# Reshaping a nanobody against a P-II nitrogen regulator

The starting design is a 122-residue nanobody, modelled against a P-II family nitrogen regulator from the Bacteroidota/Chlorobiota group.

Target: MKEIKAFIRPNKVYDIVDKLKDAGFENITVSEAEGIGKFQDEKAFVSLMYSFTDSKIAKLEMVVKKKDVDSIVHIISEHGKTHEPGDGIIYVSDVERAYRVKTGLKNGF

Starting design: QVQLQESGGGLVQAGGSLRLSCAASGTVSNILMMGWYRQAPGKERELVASIFSSGLIAYADSVKGRFTISRDNAKNTVYLQMNSLKPEDTAVYYCAVLKYRSATSRILDRYWGQGTQVTVSS

The two are predicted to dock like this:
């Protein structure tokens, strides 16, 4: 299993969620985050006068099958991108183990 | 299930103002986001403004400084104050909601109103 963690523009959340649900991906956690310098590429300039970046960011989290990662990343990128810098970043990582909080047992038993 | 009812649309002269309302009813707990989209004929639907349960507000660049989104949590109602209206703002305006299915669910459900027409004449 893979974890997808996407840091996206708040005004793109509805469209991304809409397209993910259309593609059959229904389990989505969305939260508000504050990003300070974490989402800039190495070529981005940070204003030293006031702030580093726009601090208001949405975070989207999913745990998915490996085979679905590329389609999900494509949906998030296509519907989350603009013509401007600061569109965000998508991390993909391995989920080594998952446990149900209620039982302490591994998921999928 | 959530039902959404928009109101406040109509015909207005350029430079004028309108205030849209959207009342949410039914199972209105666990709302993540309420907002407004618009669709002009032959155009794709676009975000106008959204407000998250945290109070975070996002606007489309084309309406920034002219439109103001607000909400009344007690009435589960979101408002869009539209000032300095332009003919380009002519569209059907839709209320949109994202909510979690329950307090313990990570399933986001989407809801969409039937729309209210806004027409801005020159």

Numbering runs sequentially along each chain, without an antibody scheme. The nanobody covers a target helix and the neighbouring strand. Binder M33, Y37, A96, L98 and W112 surround target Y14, while CDR2 meets target P10 and E32. CDR3 hydrogen-bonds along the strand, and its R110 forms salt bridges with target D18 and D22.

Every structure and outcome here is computed, and nothing has been measured. Each design is compared with the working design, the best so far, and all replacements are in the binder.

## Design 1

Problem: What is the expected affinity change for L56->E, Y59->D, A96->L and R106->V?

Solution: A decrease. E56 loses leucine's contact with target P10 and brings a negative charge near target E32, a plausible source of repulsion. V106 keeps the backbone bond to target I28 but loses arginine's contacts with target T29. L96 adds a backbone bond to target Y14, while D59 remains peripheral.

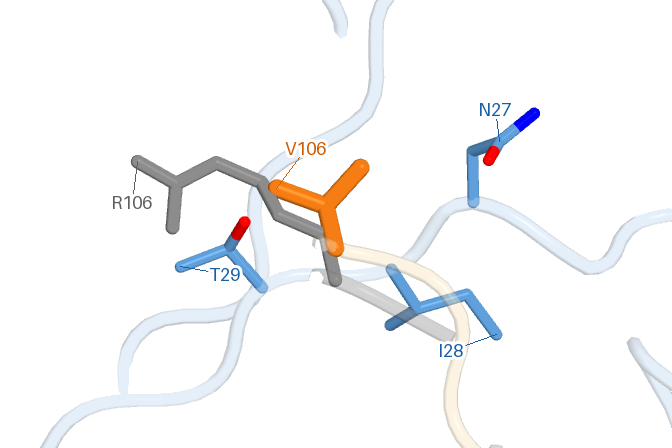
R106->V beside target N27, I28 and T29, with the old side chain gray, the new one orange and target residues blue. Only one of the repeated predictions is pictured each time, with dashes for its possible hydrogen bonds; the text counts only contacts that most of the models share.

## Design 2

Problem: Is predicted binding tighter, looser or the same with S54->D, L56->Q, R101->W and R110->Y?

Solution: Much looser, with no reliable modelled placement. Y110 cannot form arginine's salt bridges, and D54 puts an acid where serine bonds to target E32. Either could contribute.

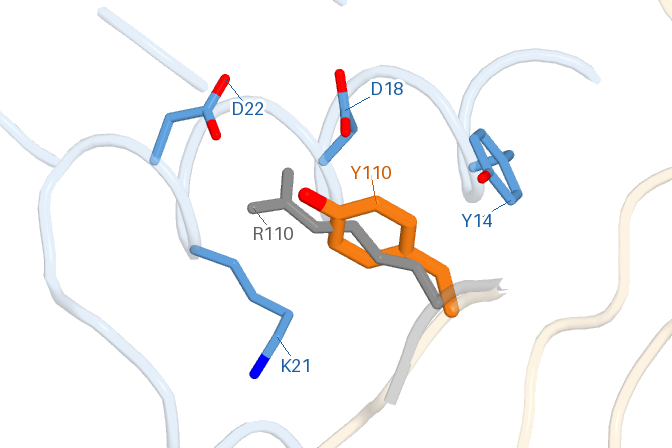
R110->Y overlaid on the earlier pose, near target Y14, D18, K21 and D22.

## Design 3

Problem: Is the variant with Y100->D, R106->L, I107->E and D109->S predicted to bind more strongly?

Solution: No, it appears far weaker, and its position is uncertain. In the working design, Y100 bonds to the backbone of target V30, and R106 to target I28 and T29. Changing both may loosen CDR3's hold on the strand.

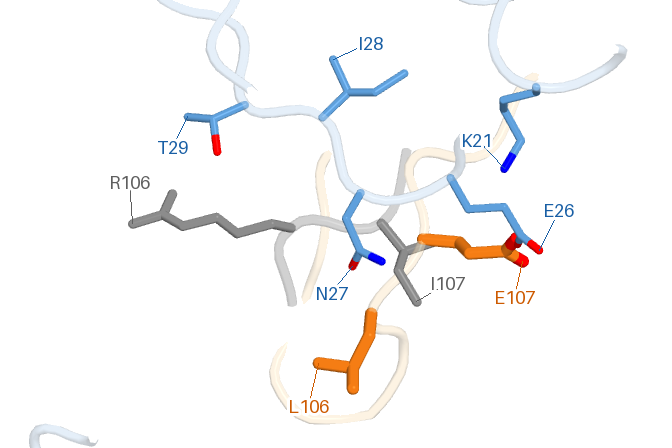
R106->L and I107->E overlaid on the earlier pose, near target K21 and E26 through T29.

## Design 4

Problem: Would you expect tighter or looser binding from L32->S and L98->K?

Solution: Far looser; no convincing complex emerges. Binder L32 rests against target V30, and L98 against target Y14 and V17. Serine probably covers too little of this greasy surface, while lysine risks burying a charge.

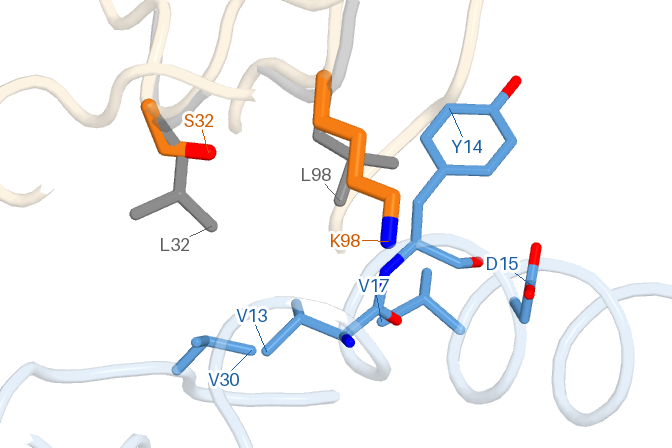
L98->K and L32->S overlaid on the earlier pose, near target Y14, V17 and V30.

## Design 5

Problem: Do L56->V, L98->V, R101->A and L108->I reduce predicted affinity?

Solution: Yes, sharply, leaving the docking unresolved. The leucines' replacements stay hydrophobic but branch nearer the backbone, which may spoil the fit around target V17, touched by both L98 and L108. Removing R101's charge from beside target K21 does not rescue the set.

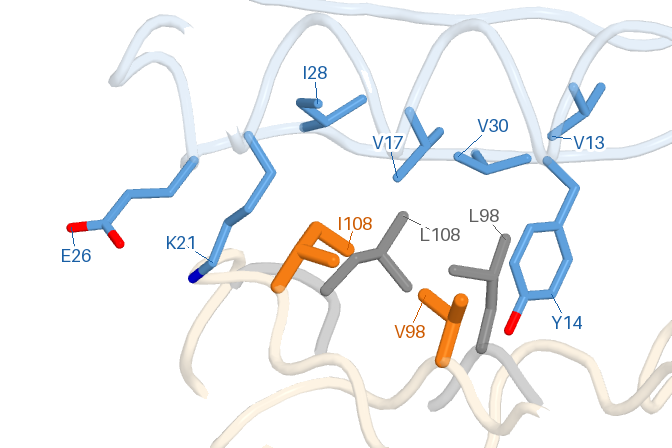
L108->I and L98->V with target Y14, V17, I28 and V30.

## Design 6

Problem: How is affinity expected to change with S54->D, L98->A, Y100->R and L108->Y?

Solution: A large decrease, without a trustworthy placement. A98 may leave a hollow over target Y14 and V17, while Y108 may crowd target I28. The groups bonding to target E32 and V30 change too, so blame cannot be assigned.

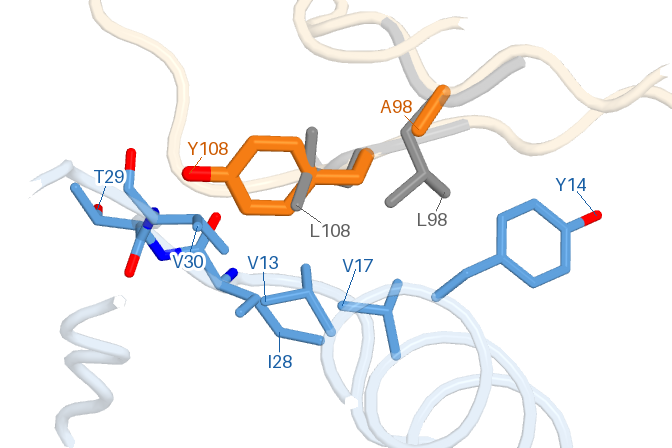
L108->Y and L98->A overlaid on the earlier pose, near target Y14, V17 and I28.

## Design 7

Problem: What is the predicted verdict on F52->Y, S54->G, L56->I and R110->Y?

Solution: Looser. Y52 gains a bond to the backbone of target P10, and G54 and I56 bond to target E32 through their backbones. Y110 lies along the helix but forfeits the salt bridges, and binder Y37 loses its bond to target D15. These losses may outweigh the gains.

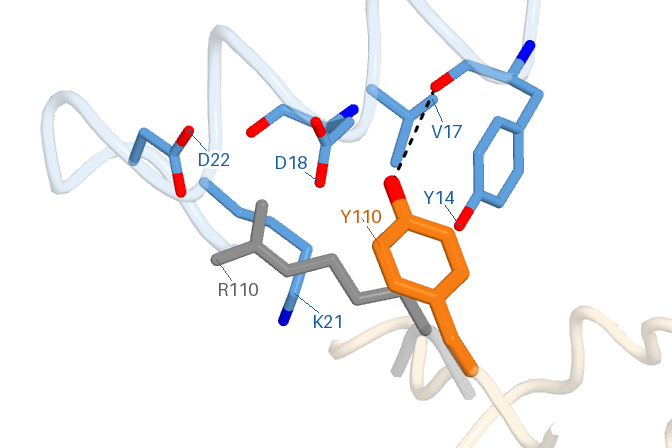
R110->Y with target Y14, V17, D18, K21 and D22.

## Design 8

Problem: Are M33->F, F52->L, I107->T and L108->V predicted to strengthen binding?

Solution: Yes, binding appears stronger, and this becomes the working design. F33 extends its contact from target Y14 to V13, although L52 lets go of target P10. T107 bonds to target N27, which isoleucine only grazes. V108 retains leucine's contacts and adds a backbone bond to target E26. A closer fit of CDR3 may help, but no replacement is isolated.

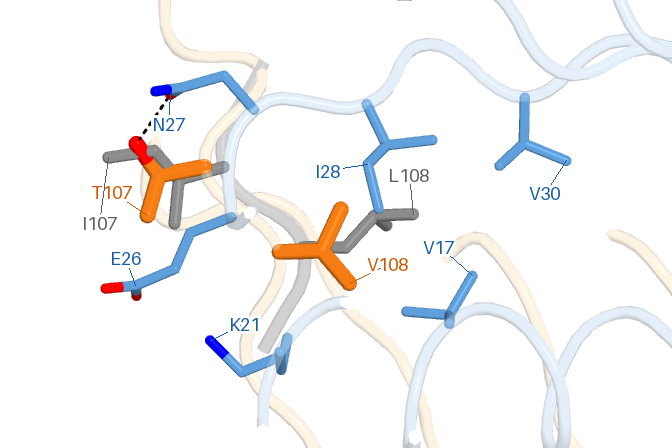
L108->V and I107->T with target V17, E26, N27 and I28.

## Design 9

Problem: Should we expect F33->D, L52->I, Y59->L and D109->Y to bind more tightly or more loosely?

Solution: Much more loosely, with no dependable arrangement. D33 puts a charge where phenylalanine covers target V13 and Y14, and Y109 removes a salt bridge to target K21. Both are plausible costs.

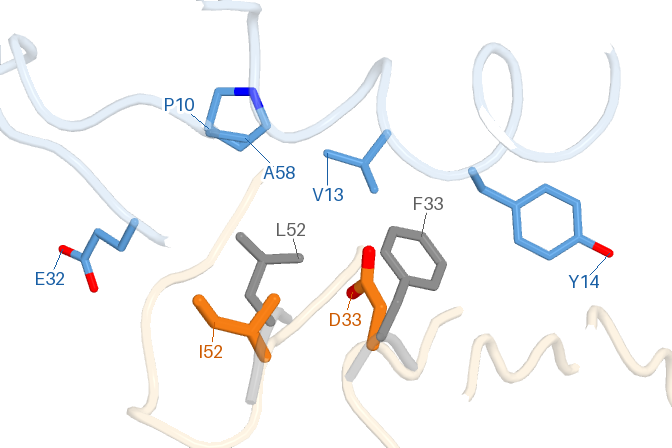
L52->I and F33->D overlaid on the earlier pose, near target P10, V13 and Y14.

## Design 10

Problem: Do A58->F and R110->S lower predicted affinity?

Solution: No, they raise it greatly, and both carry forward. F58 touches target N11 but no longer P10. S110 trades the salt bridges for contact with target Y14 and a hydrogen bond to D18. Binder L32, L52 and S53 now engage target E32. The contacts do not readily explain so large a gain, but the salt bridges seem dispensable here.

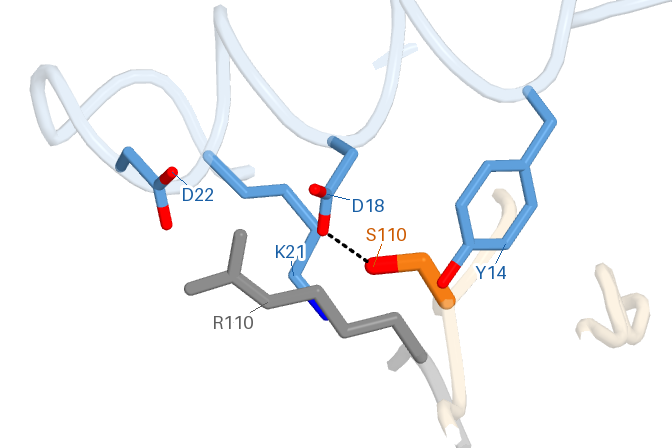
R110->S with target Y14, D18, K21 and D22.

## Design 11

Problem: What affinity change is expected from V28->T, F33->M, T107->I and V108->L?

Solution: A steep decrease, and the placement becomes doubtful. Binder V28 has no steady target contact, and the other replacements undo most of design 8. Those gains may still matter, including V108's fit against target V17, I28 and V30.

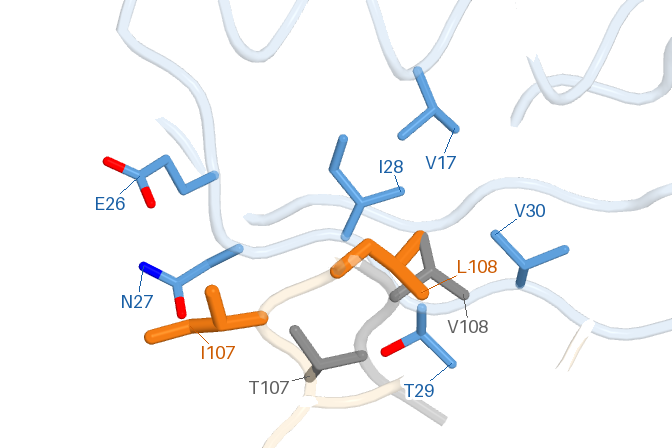
V108->L and T107->I with target V17, N27, I28 and V30.

## Design 12

Problem: Tighter, looser or the same: what is predicted for L56->Q, L98->F, Y100->V and T107->I?

Solution: Far looser, with no settled binding mode. F98 may be too bulky where leucine fits among target V13, Y14 and V17. V100 lacks tyrosine's hydroxyl for bonding to target V30, and Q56 turns a nonpolar contact with target P10 polar.

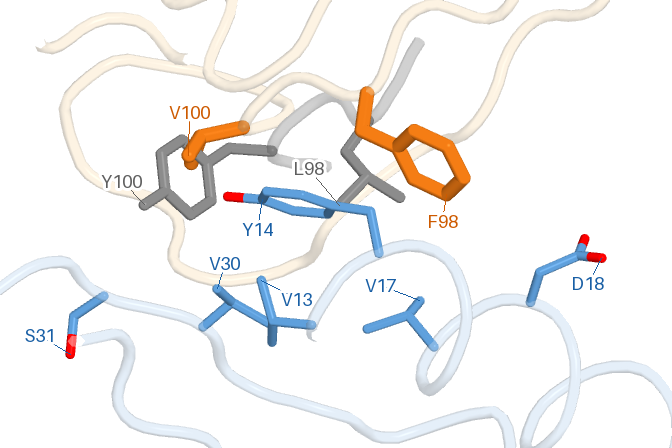
L98->F and Y100->V with target V13, Y14, V17 and V30.

## Design 13

Problem: Is stronger binding predicted for L32->F, L56->I, F58->D and S110->R?

Solution: Yes, and this becomes the working design. Binder F32 spans target V30, S31 and E32, adding S31 to leucine's reach. R110 restores the salt bridges to target D18 and D22. I56 keeps only its contact with target K56, and D58 still meets target N11. Wider strand coverage and charge pairing may share the credit.

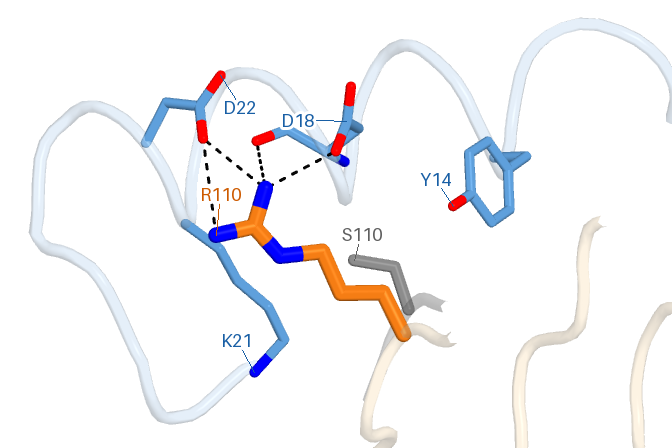
S110->R with target Y14, D18, K21 and D22.

## Design 14

Problem: Would you expect S50->R and S54->K to tighten or loosen binding?

Solution: To loosen it. R50 gains a salt bridge to target D15, but K54 loses serine's bonds to target E32 despite its opposite charge. The nanobody shifts, moving its F32 from target S31 and E32 toward Y14 and V17. The new charge pair apparently fails to compensate.

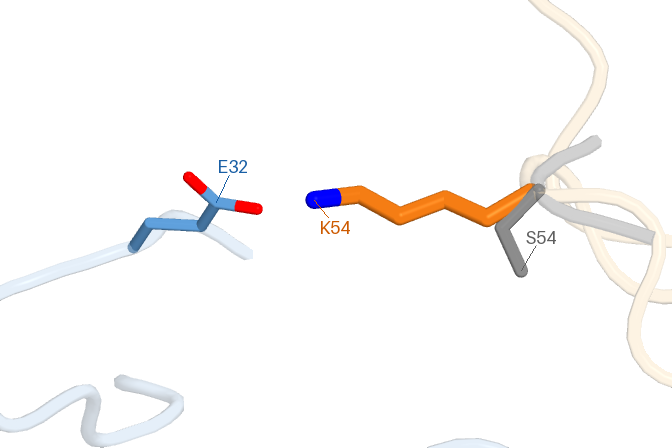
S54->K near target E32, with the old binder overlaid on the new pose.

## Design 15

Problem: Do S53->F and T107->H reduce predicted affinity?

Solution: No, it stays about the same, and the working design is kept. F53 loses serine's bond to target E32. H107 bonds to target N27 and lies against I28 and T29, which threonine only brushes. The effects may cancel.

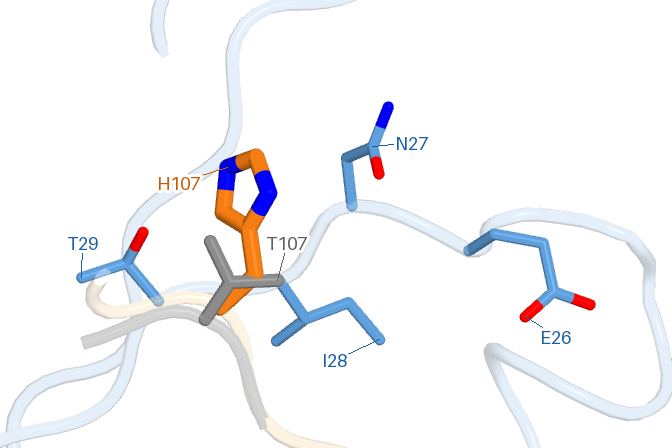
T107->H with target E26, N27, I28 and T29.

## Design 16

Problem: What is the expected effect of D58->E, A96->S, V108->L and Y111->W on affinity?

Solution: A large decrease, with no credible docking. Binder A96 and Y111 both meet target Y14, so added polarity or bulk could disturb that site. L108 may crowd valine's place against target V17 and V30, while E58 lengthens the side chain facing target N11.

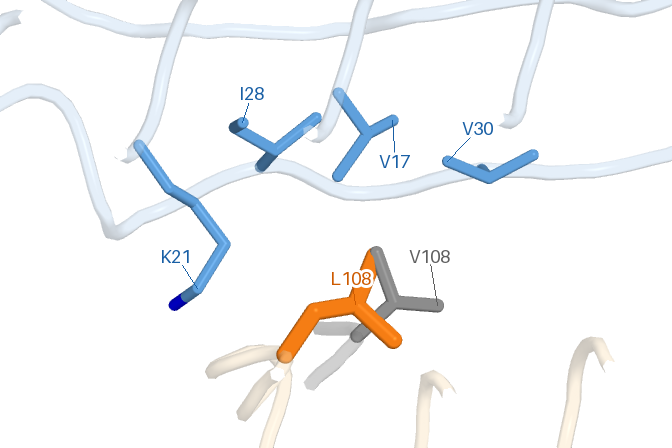
V108->L with target V17, K21, I28 and V30.

## What this target wants from a binder

Design 13 is the best overall, with a confidently modelled interface and far stronger predicted binding than the start. It carries L32->F, M33->F, F52->L, L56->I, A58->D, I107->T and L108->V.

Final design: QVQLQESGGGLVQAGGSLRLSCAASGTVSNIFFMGWYRQAPGKERELVASILSSGIIDYADSVKGRFTISRDNAKNTVYLQMNSLKPEDTAVYYCAVLKYRSATSRTVDRYWGQGTQVTVSS

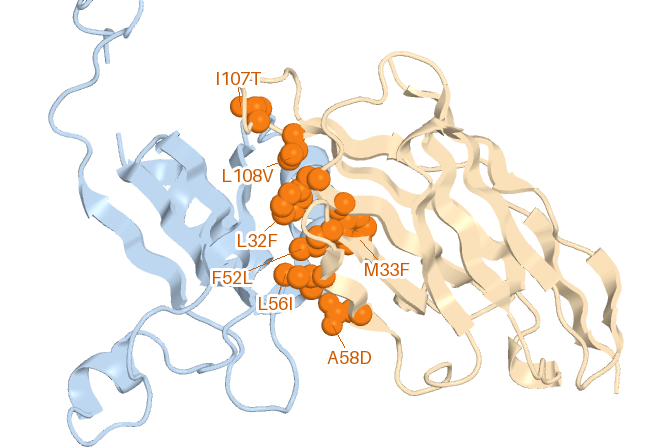
The whole final complex, with the target pale blue, the binder pale orange and side chains that differ from the start as orange spheres.

The predictions favor a fitted hydrophobic cover over target V13, Y14 and V17, built from binder F33, Y37, A96, L98 and W112. Along the strand, they favor aromatic F32 and Y100, compact V108, and backbone bonds from binder positions 106 and 108. Small polar S53 and S54 suit target E32, although position 53 tolerates phenylalanine alongside H107.

At the rim, they favor binder R45 and R110 facing the helix's acidic residues, and D109 facing target K21. Serine also serves at binder position 110, and position 58 accommodates quite different side chains.

The predictions disfavor charges in the hydrophobic patch, acids beside target E32, and returning binder V108 to leucine. Every design replacing binder L98 or Y100 fares far worse in the models. Since replacements always come in groups, these preferences remain inferences.